User: The target is a small secreted protein from Penicillium: MQISQLLLATGLFASSIFAAPIANSDWTIRDMKRVCNSENTSCTWTFGIDSGSGITDCTYVVEADDASHADGGLSKCGEYSVSSGWSGQFDPTNGFTTFSVVNDETRQQIWPGYEDSQLVSGEVVKPDQSYPPTALP
The starting binder is this minibinder: DLEKFILYPRKQIVKNQIKFGEKKLERKLKKIDDEEEAEKLIRKYERVAERMNREIEEMEEMLQ

Predicted starting complex, target first:
């Protein structure tokens, strides 16, 4: 049963012997927070989008019955297009919201995600979450 | 077409939900010692993901 999988000697070259610094291309979602009204008909998400060249502040509002478990529409934050969806299909007792954050100029995107349990009491999510961007097709 | 404007964002959101579900499964599996319970959870998540993948395929056909 030796090698049915493809084994690769990967760890050594990953150490990169580069002397020159390489800019970090990961995007960081900073200070994510969701605040919903008491009727749960409006949830406001606030966060910063940090692609390394500055932070774009975003306020993203979802209005619906049971707003904390609703899909959000497509809207703009600076050069970014943002949309969201909630799912409880995998775990109804602790669902999650995912975002699509697209830079319309560079055609790169990330998919941030947050579980309901991370968002309780409207506190800022810490630590900030980072994602490697990928190109749009 | 308006269908592409509506369906494309929805397709991307469903893809993101599947990826997040996979990460969520991985975290849950770390807390499960019983192999039988772990296998049941894996199959549950796979069935949900399979259904969601079929929804994506339908949206892709409409986007042609």
Where do they meet?

Model: The binder's first helix lies across the target's strands, near S84, F96 and W111, with charged side chains reaching the target's D71, D91 and E115. Its second helix covers a target loop at Q89 and F90. All structures and binding effects here are computed, not measured, and may be mistaken.

User: Trial 1 makes the binder mutations F20Y and K24R. F20 lies against the target's F96, T98 and G113 to E115, while K24 forms salt bridges with D91 and E115. What happens?

Model: The modelled interface is about as good as before, so the start remains the running best. In a shifted pose, Y20 hydrogen-bonds to the target's E115, and R24 keeps the bridge to E115 but loses D91. Gains and losses may cancel.

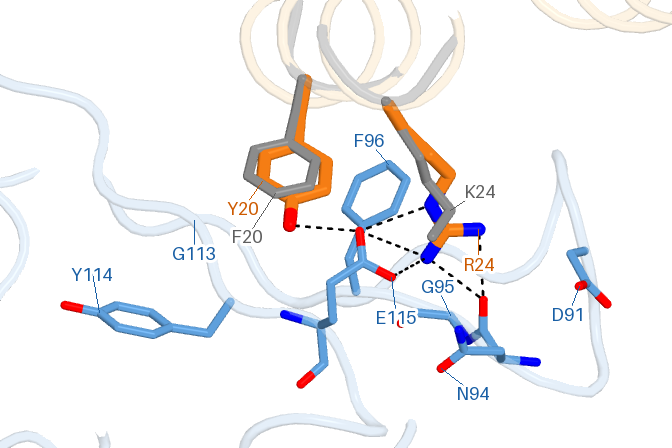
F20Y and K24R near the target's D91, F96 and E115, with the old binder overlaid on the new pose, old side chains gray, new ones orange and target residues blue. The close-ups each come from a single predicted structure, whose polar contacts are dashed; the text goes by what most predictions agree on, which may be fewer bonds.

User: Trial 2 is K19E with R27K. K19 only grazes the target's W111, and R27 pairs with its E115.

Model: By the model, binding is about as likely, and neither mutation is kept. E19 has no lasting contact, while K27 preserves the salt bridge, as its positive charge would suggest.

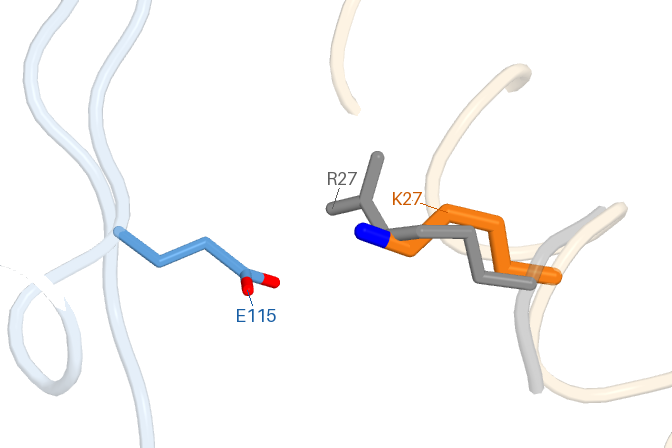
R27K beside the target's E115.

User: Trial 3 combines I13K and K24M. I13 rests on the target's S84, and K24 touches F96 as well as bridging to D91 and E115.

Model: The modelled interface improves, making this the running best. The pose moves: K13 takes over the bridge to the target's D71 from the binder's R10, and M24 lies against F96 and E115. Methionine may suit that aromatic surface, though either mutation could be responsible. The binder also picks up contacts with I3 and F13 in the target's N-terminal stretch.

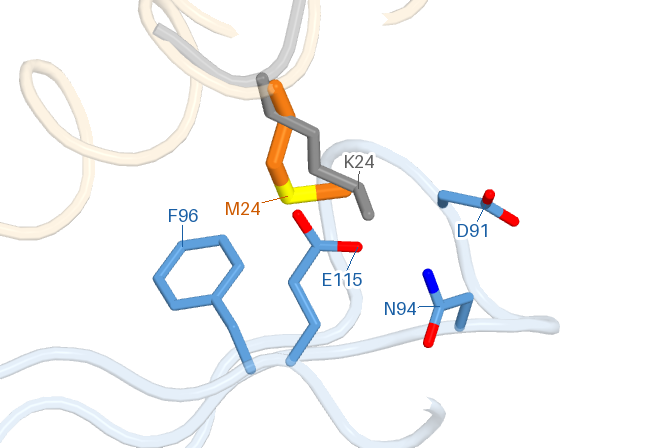
K24M near the target's D91, F96 and E115, with the old binder overlaid on the new pose.

User: What about trial 4, E35M and Y45L? E35 brushes the target's M1, and Y45 sits against its F90.

Model: This design is far less likely to bind, by the model, and is dropped. M35 makes only glancing contact. L45 still reaches the target's F90, but the binder's A49 no longer does. Leucine may cover that ring less well than tyrosine.

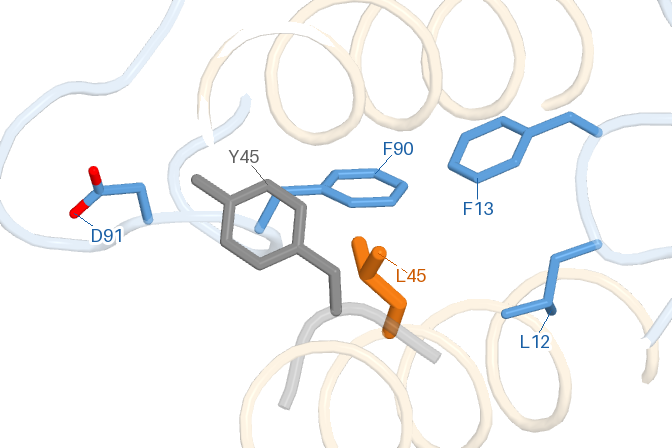
Y45L near the target's F90 and D91.

User: Trial 5 brings A38S and A49F. A38 skims the target's I3, and A49 nestles against its F13 and F90.

Model: The modelled interface deteriorates, so both are discarded. S38 has no stable partner, and F49 keeps the target's F90 but loses F13. The pose shifts, perhaps because a ring needs more room than alanine leaves.

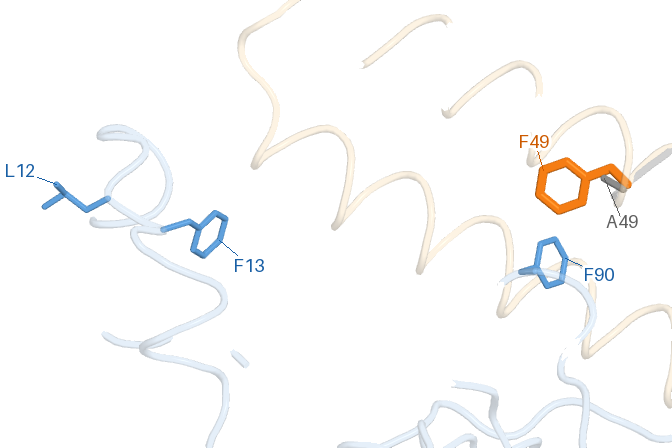
A49F among the target's L12, F13 and F90.

User: In trial 6 the mutations are Q17F and M52T. Q17 touches the target's S87 and F96, and M52 covers Q89 and F90.

Model: Binding becomes much less likely, by the model, and the running best stands. In an altered pose, F17 spreads onto the target's G85, W86 and T98, while T52 hydrogen-bonds to Q89 but leaves F90. Crowding at 17 or lost nonpolar cover at 52 could explain it.

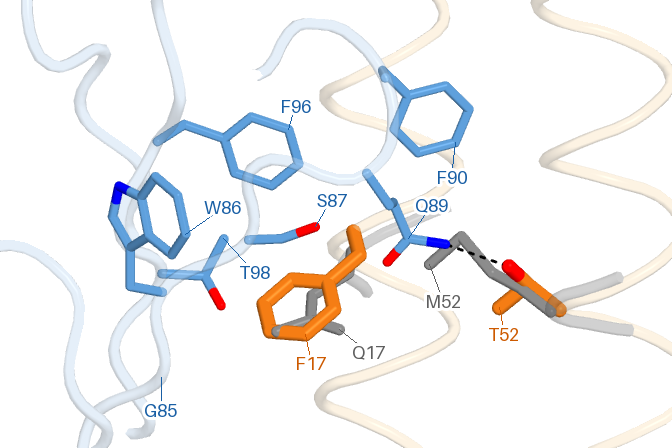
Q17F and M52T near the target's S87, Q89, F90 and F96.

User: Trial 7 pairs I18R with V48M. I18 lightly touches the target's L12, F13 and F90, and V48 leans on Q89 and F90.

Model: The modelled interface deteriorates sharply, and neither stays. M48 keeps valine's partners and R18 still grazes the target's F90, so the contacts do not explain the drop.

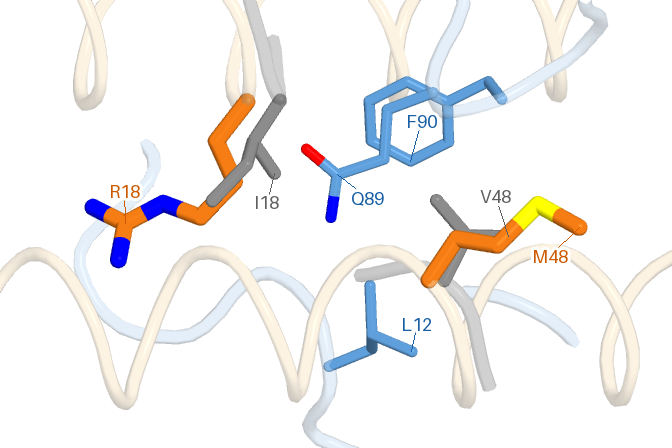
V48M and I18R near the target's L12, Q89 and F90.

User: Trial 8 is E39K and A49L. E39 contacts the target's M1, and A49 again starts against F13 and F90.

Model: By the model, this one is less likely to bind, so it is set aside. K39 has no steady partner, and L49 keeps only the target's F90 as the pose moves. The resemblance to A49F suggests that position 49 has little spare room in this pose.

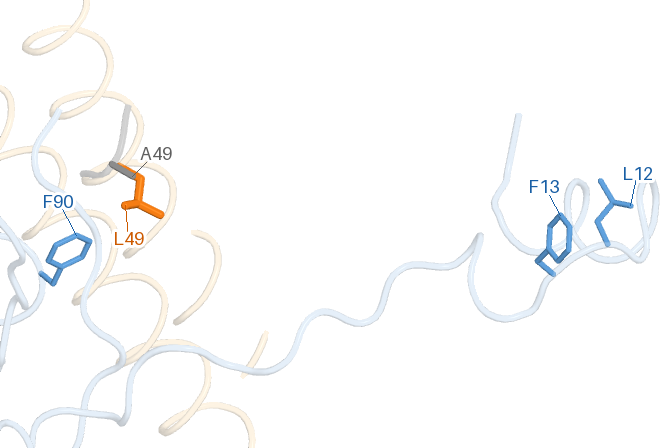
A49L beside the target's L12, F13 and F90.

User: Trial 9 makes P9N and K13I. P9 has no regular contact with the target, and K13 bridges to its D71.

Model: The design is more likely to bind, by the model, and becomes the running best. N9 hydrogen-bonds to the target's S100, and the restored I13 lies across S83, S84, T98 and S100. The pose shifts, bringing the binder's F5 onto the target's L74, S81 and V102. Proline lacks the backbone NH that helices use for hydrogen bonding, so replacing it may help this end settle, although the two mutations are not separated.

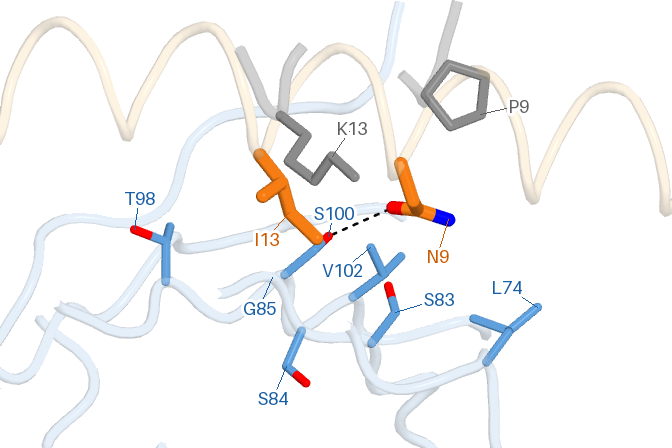
K13I and P9N near the target's S83, S84, T98 and S100.

User: Trial 10 tries I13L and K44W. I13 holds that serine and threonine patch, while K44 just brushes the target's F90 and P92.

Model: The modelled interface deteriorates, and both are left behind. W44 hydrogen-bonds to the target's F90 backbone. L13 trades S83 for F99 and W111, and the binder's F5 loses the target's S81 and V102. Leucine's different branching may seat the helix less well.

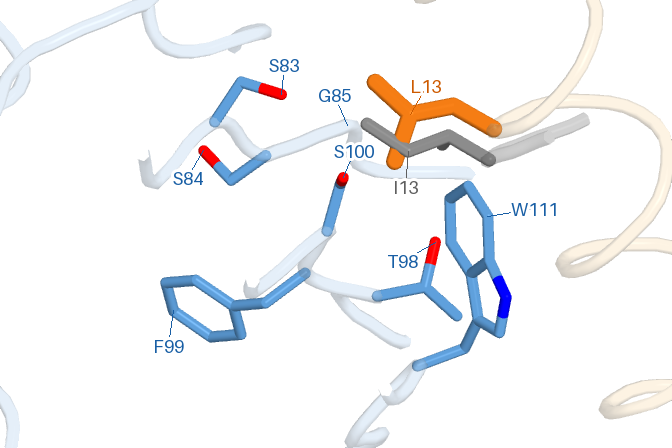
I13L near the target's S83, S84, T98, S100 and W111.

User: Trial 11 has F5Y and Q12E. F5 sits on the target's L74, S81 and V102, and Q12 rests against W111.

Model: There is no real change in the modelled interface, or in the running best. Y5 keeps the target's L74 and adds a hydrogen bond to D104, which may offset losing S81 and V102. E12, shaped much like glutamine, stays on W111.

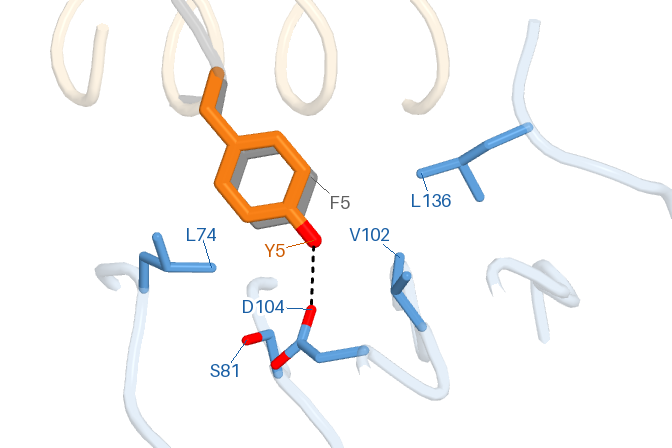
F5Y near the target's L74, S81, V102 and D104.

User: Trial 12 again uses Q12E, this time with F20M. Q12 touches the target's W111, and F20 meets F96, G113 and E115.

Model: Binding is about equally likely, by the model, so nothing is carried forward. E12 again stays on the target's W111, and M20 contacts F96, G113 and Y114. A flexible nonpolar chain seems able to replace the ring.

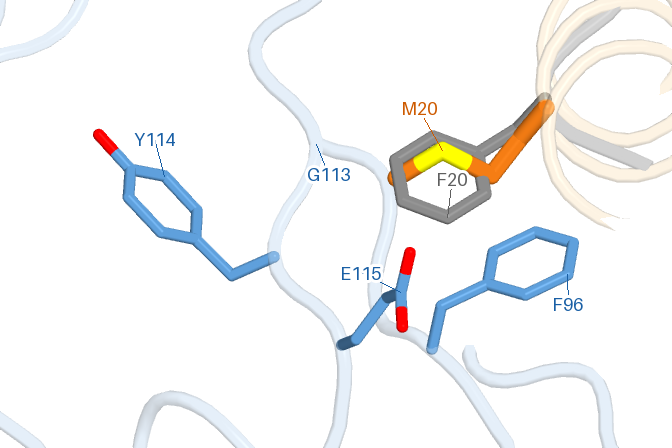
F20M beside the target's F96, G113, Y114 and E115.

User: Trial 13 joins F20M to V48I. F20 starts from those same partners, and V48 from the target's Q89 and F90.

Model: The modelled interface holds level, and the running best stays. M20 retains the target's F96 and G113, and I48 keeps valine's partners. Isoleucine is nonpolar and branches near the backbone like valine, which may be why it fits.

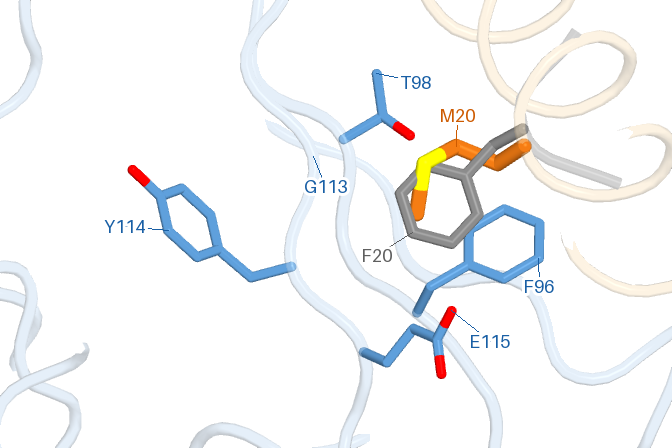
F20M near the target's F96, T98 and G113.

User: Trial 14 is N9D with R27H. N9 hydrogen-bonds to the target's S100, and R27 bridges to E115.

Model: By the model, the chance of binding hardly moves, and neither is adopted. D9 bonds to the target's S83 and S100, whose hydroxyls suit a short polar group. H27 loses E115, and the binder's F5 loses some contact too, so the bridge may be dispensable or its loss offset.

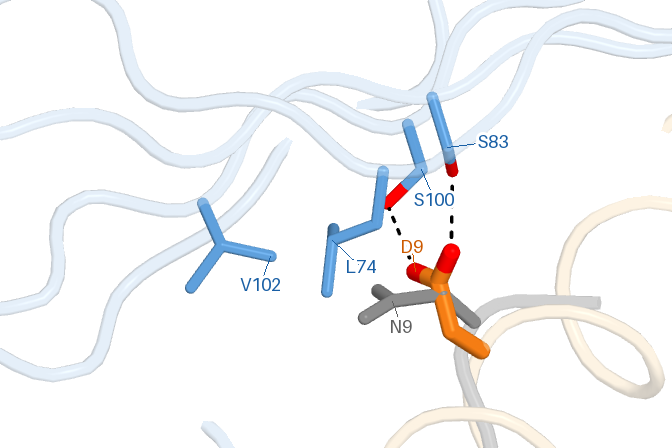
N9D near the target's S83 and S100.

User: And trial 15, R10E with Q17S? R10 is paired with the target's D71 in the running best, and Q17 touches S87 and F96.

Model: The modelled interface is essentially unchanged, so the running best remains. E10 has no lasting partner, while S17 keeps the target's F96 and hydrogen-bonds to T98. The D71 bridge appears inessential, perhaps because water competes for exposed charges.

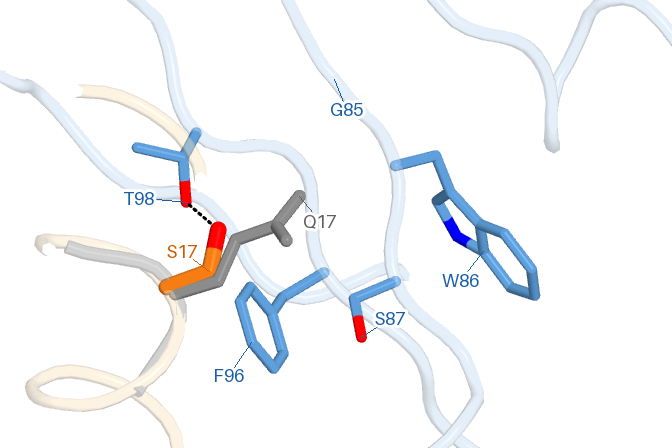
Q17S near the target's S87, F96 and T98.

User: Trial 16 makes Y8M and I13M. Y8 hydrogen-bonds to the target's Q109 and leans on P137, and I13 covers S83, S84, T98 and S100.

Model: This variant is less likely to bind, by the model, and is not kept. M8 loses steady contact, and M13 moves from the target's S83 and S100 toward G85 and W111. The pose shifts and the binder's F5 leaves its patch. Either mutation may loosen this end of the helix.

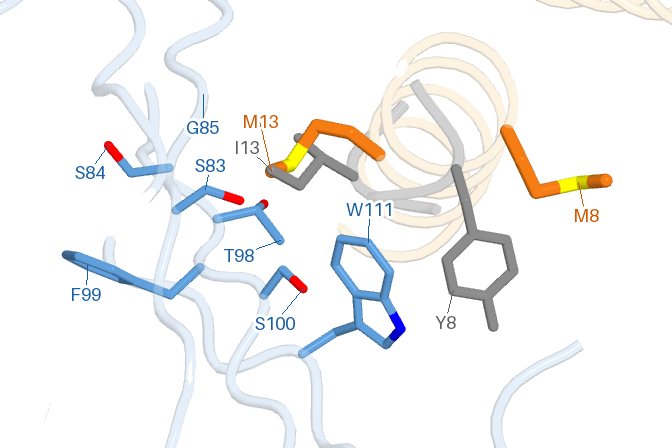
I13M and Y8M, with the target's S83, S84, T98, S100 and W111.

User: Trial 17 combines I18V and G21L. Both old residues only skim the target's F90, and G21 also grazes F96.

Model: The modelled interface deteriorates badly, and both are dropped. V18 loses its contact, while L21 presses against the target's F90 and F96. Farther along, the binder's F5 and I6 lose contacts. A side chain where glycine had none may lever the helix out of place.

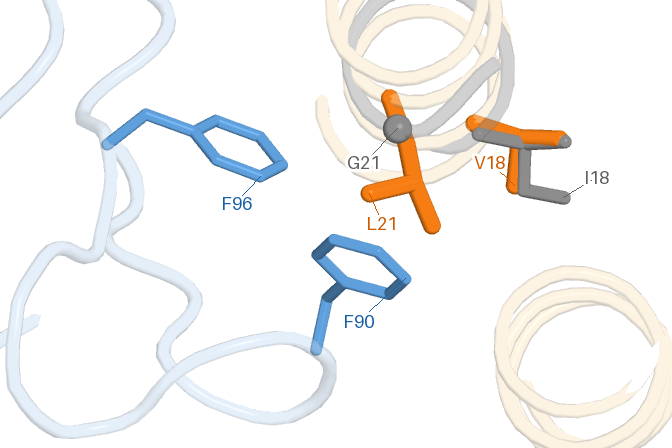
G21L and I18V near the target's F90 and F96.

User: Trial 18 is R27F and V48T. R27 bridges to the target's E115, and V48 lies against Q89 and F90.

Model: By the model, binding is far less likely, so the running best holds. F27 has no stable contact. T48 keeps valine's partners, but the binder's R51 loses its hydrogen bond to the target's Q89. Since losing the bridge is tolerated in trial 14, a hydroxyl beside F90 is a plausible cause, though an exposed ring at 27 could also hurt.

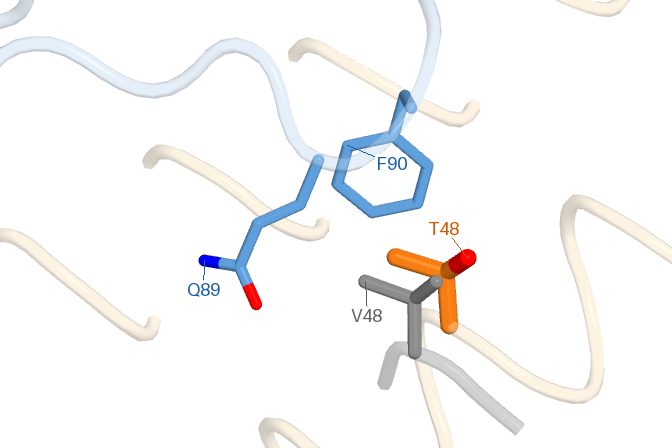
V48T beside the target's Q89 and F90.

User: Trial 19 brings F5L and K28R. F5 covers the target's L74, S81 and V102, and K28 pairs with D91.

Model: The modelled interface deteriorates greatly, and neither is kept. R28 preserves the bridge, but L5 loses steady contact, and the binder's I6 and Y8 let go of the target's L74 and Q109. With tyrosine tolerated earlier, this suggests that position 5 needs a ring's reach.

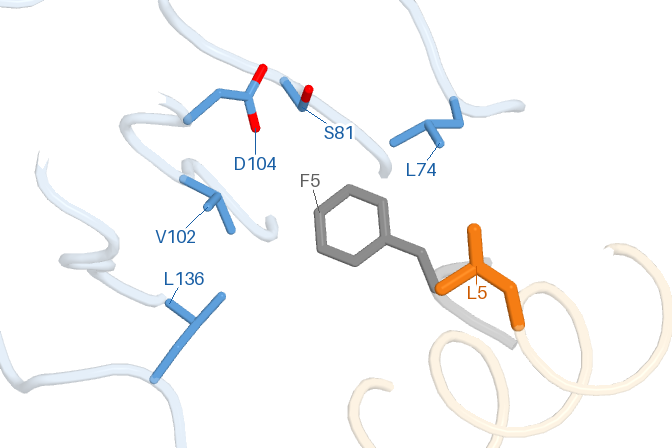
F5L near the target's L74, S81 and V102.

User: Which design is best overall?

Model: The one from trial 9: DLEKFILYNRKQIVKNQIKFGEKMLERKLKKIDDEEEAEKLIRKYERVAERMNREIEEMEEMLQ
It differs from the start only by P9N and K24M, since position 13 returns to isoleucine. By the model, it is far more likely to bind than the start, and its interface is predicted with confidence.

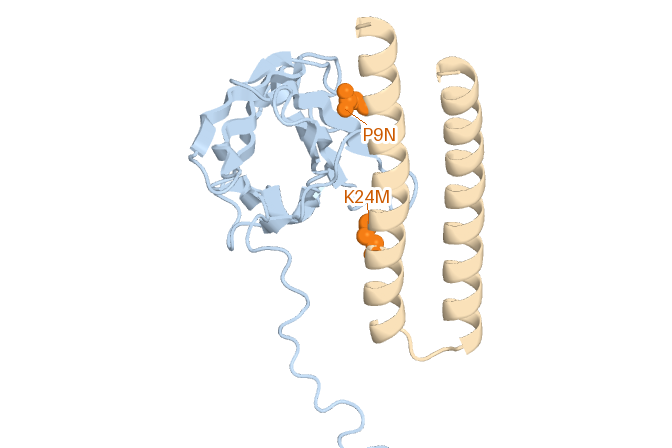
The whole final complex, with the target pale blue, the binder pale orange and side chains that differ from the start as orange spheres.

User: So what does this target want from a binder?

Model: The mutations all come in pairs, so preferences at single positions are inferences. Along the binder's first helix, the predictions favor an aromatic ring at 5 by the target's L74, tyrosine at 8 by Q109, a short polar residue at 9 by S100, and isoleucine at 13 over S84 and T98. Around the target's F96, they favor glutamine or serine at 17, phenylalanine or methionine at 20, glycine at 21 and methionine at 24. On the second helix, they favor covering the target's Q89 and F90 with tyrosine at 45, valine or isoleucine at 48 and methionine at 52.

The salt bridges from binder positions 10 and 27 look negotiable. The predictions argue against proline at 9, added bulk at 17, 21 or 49, shrinking the side chains at 5, 45 or 52, and a polar group at 48.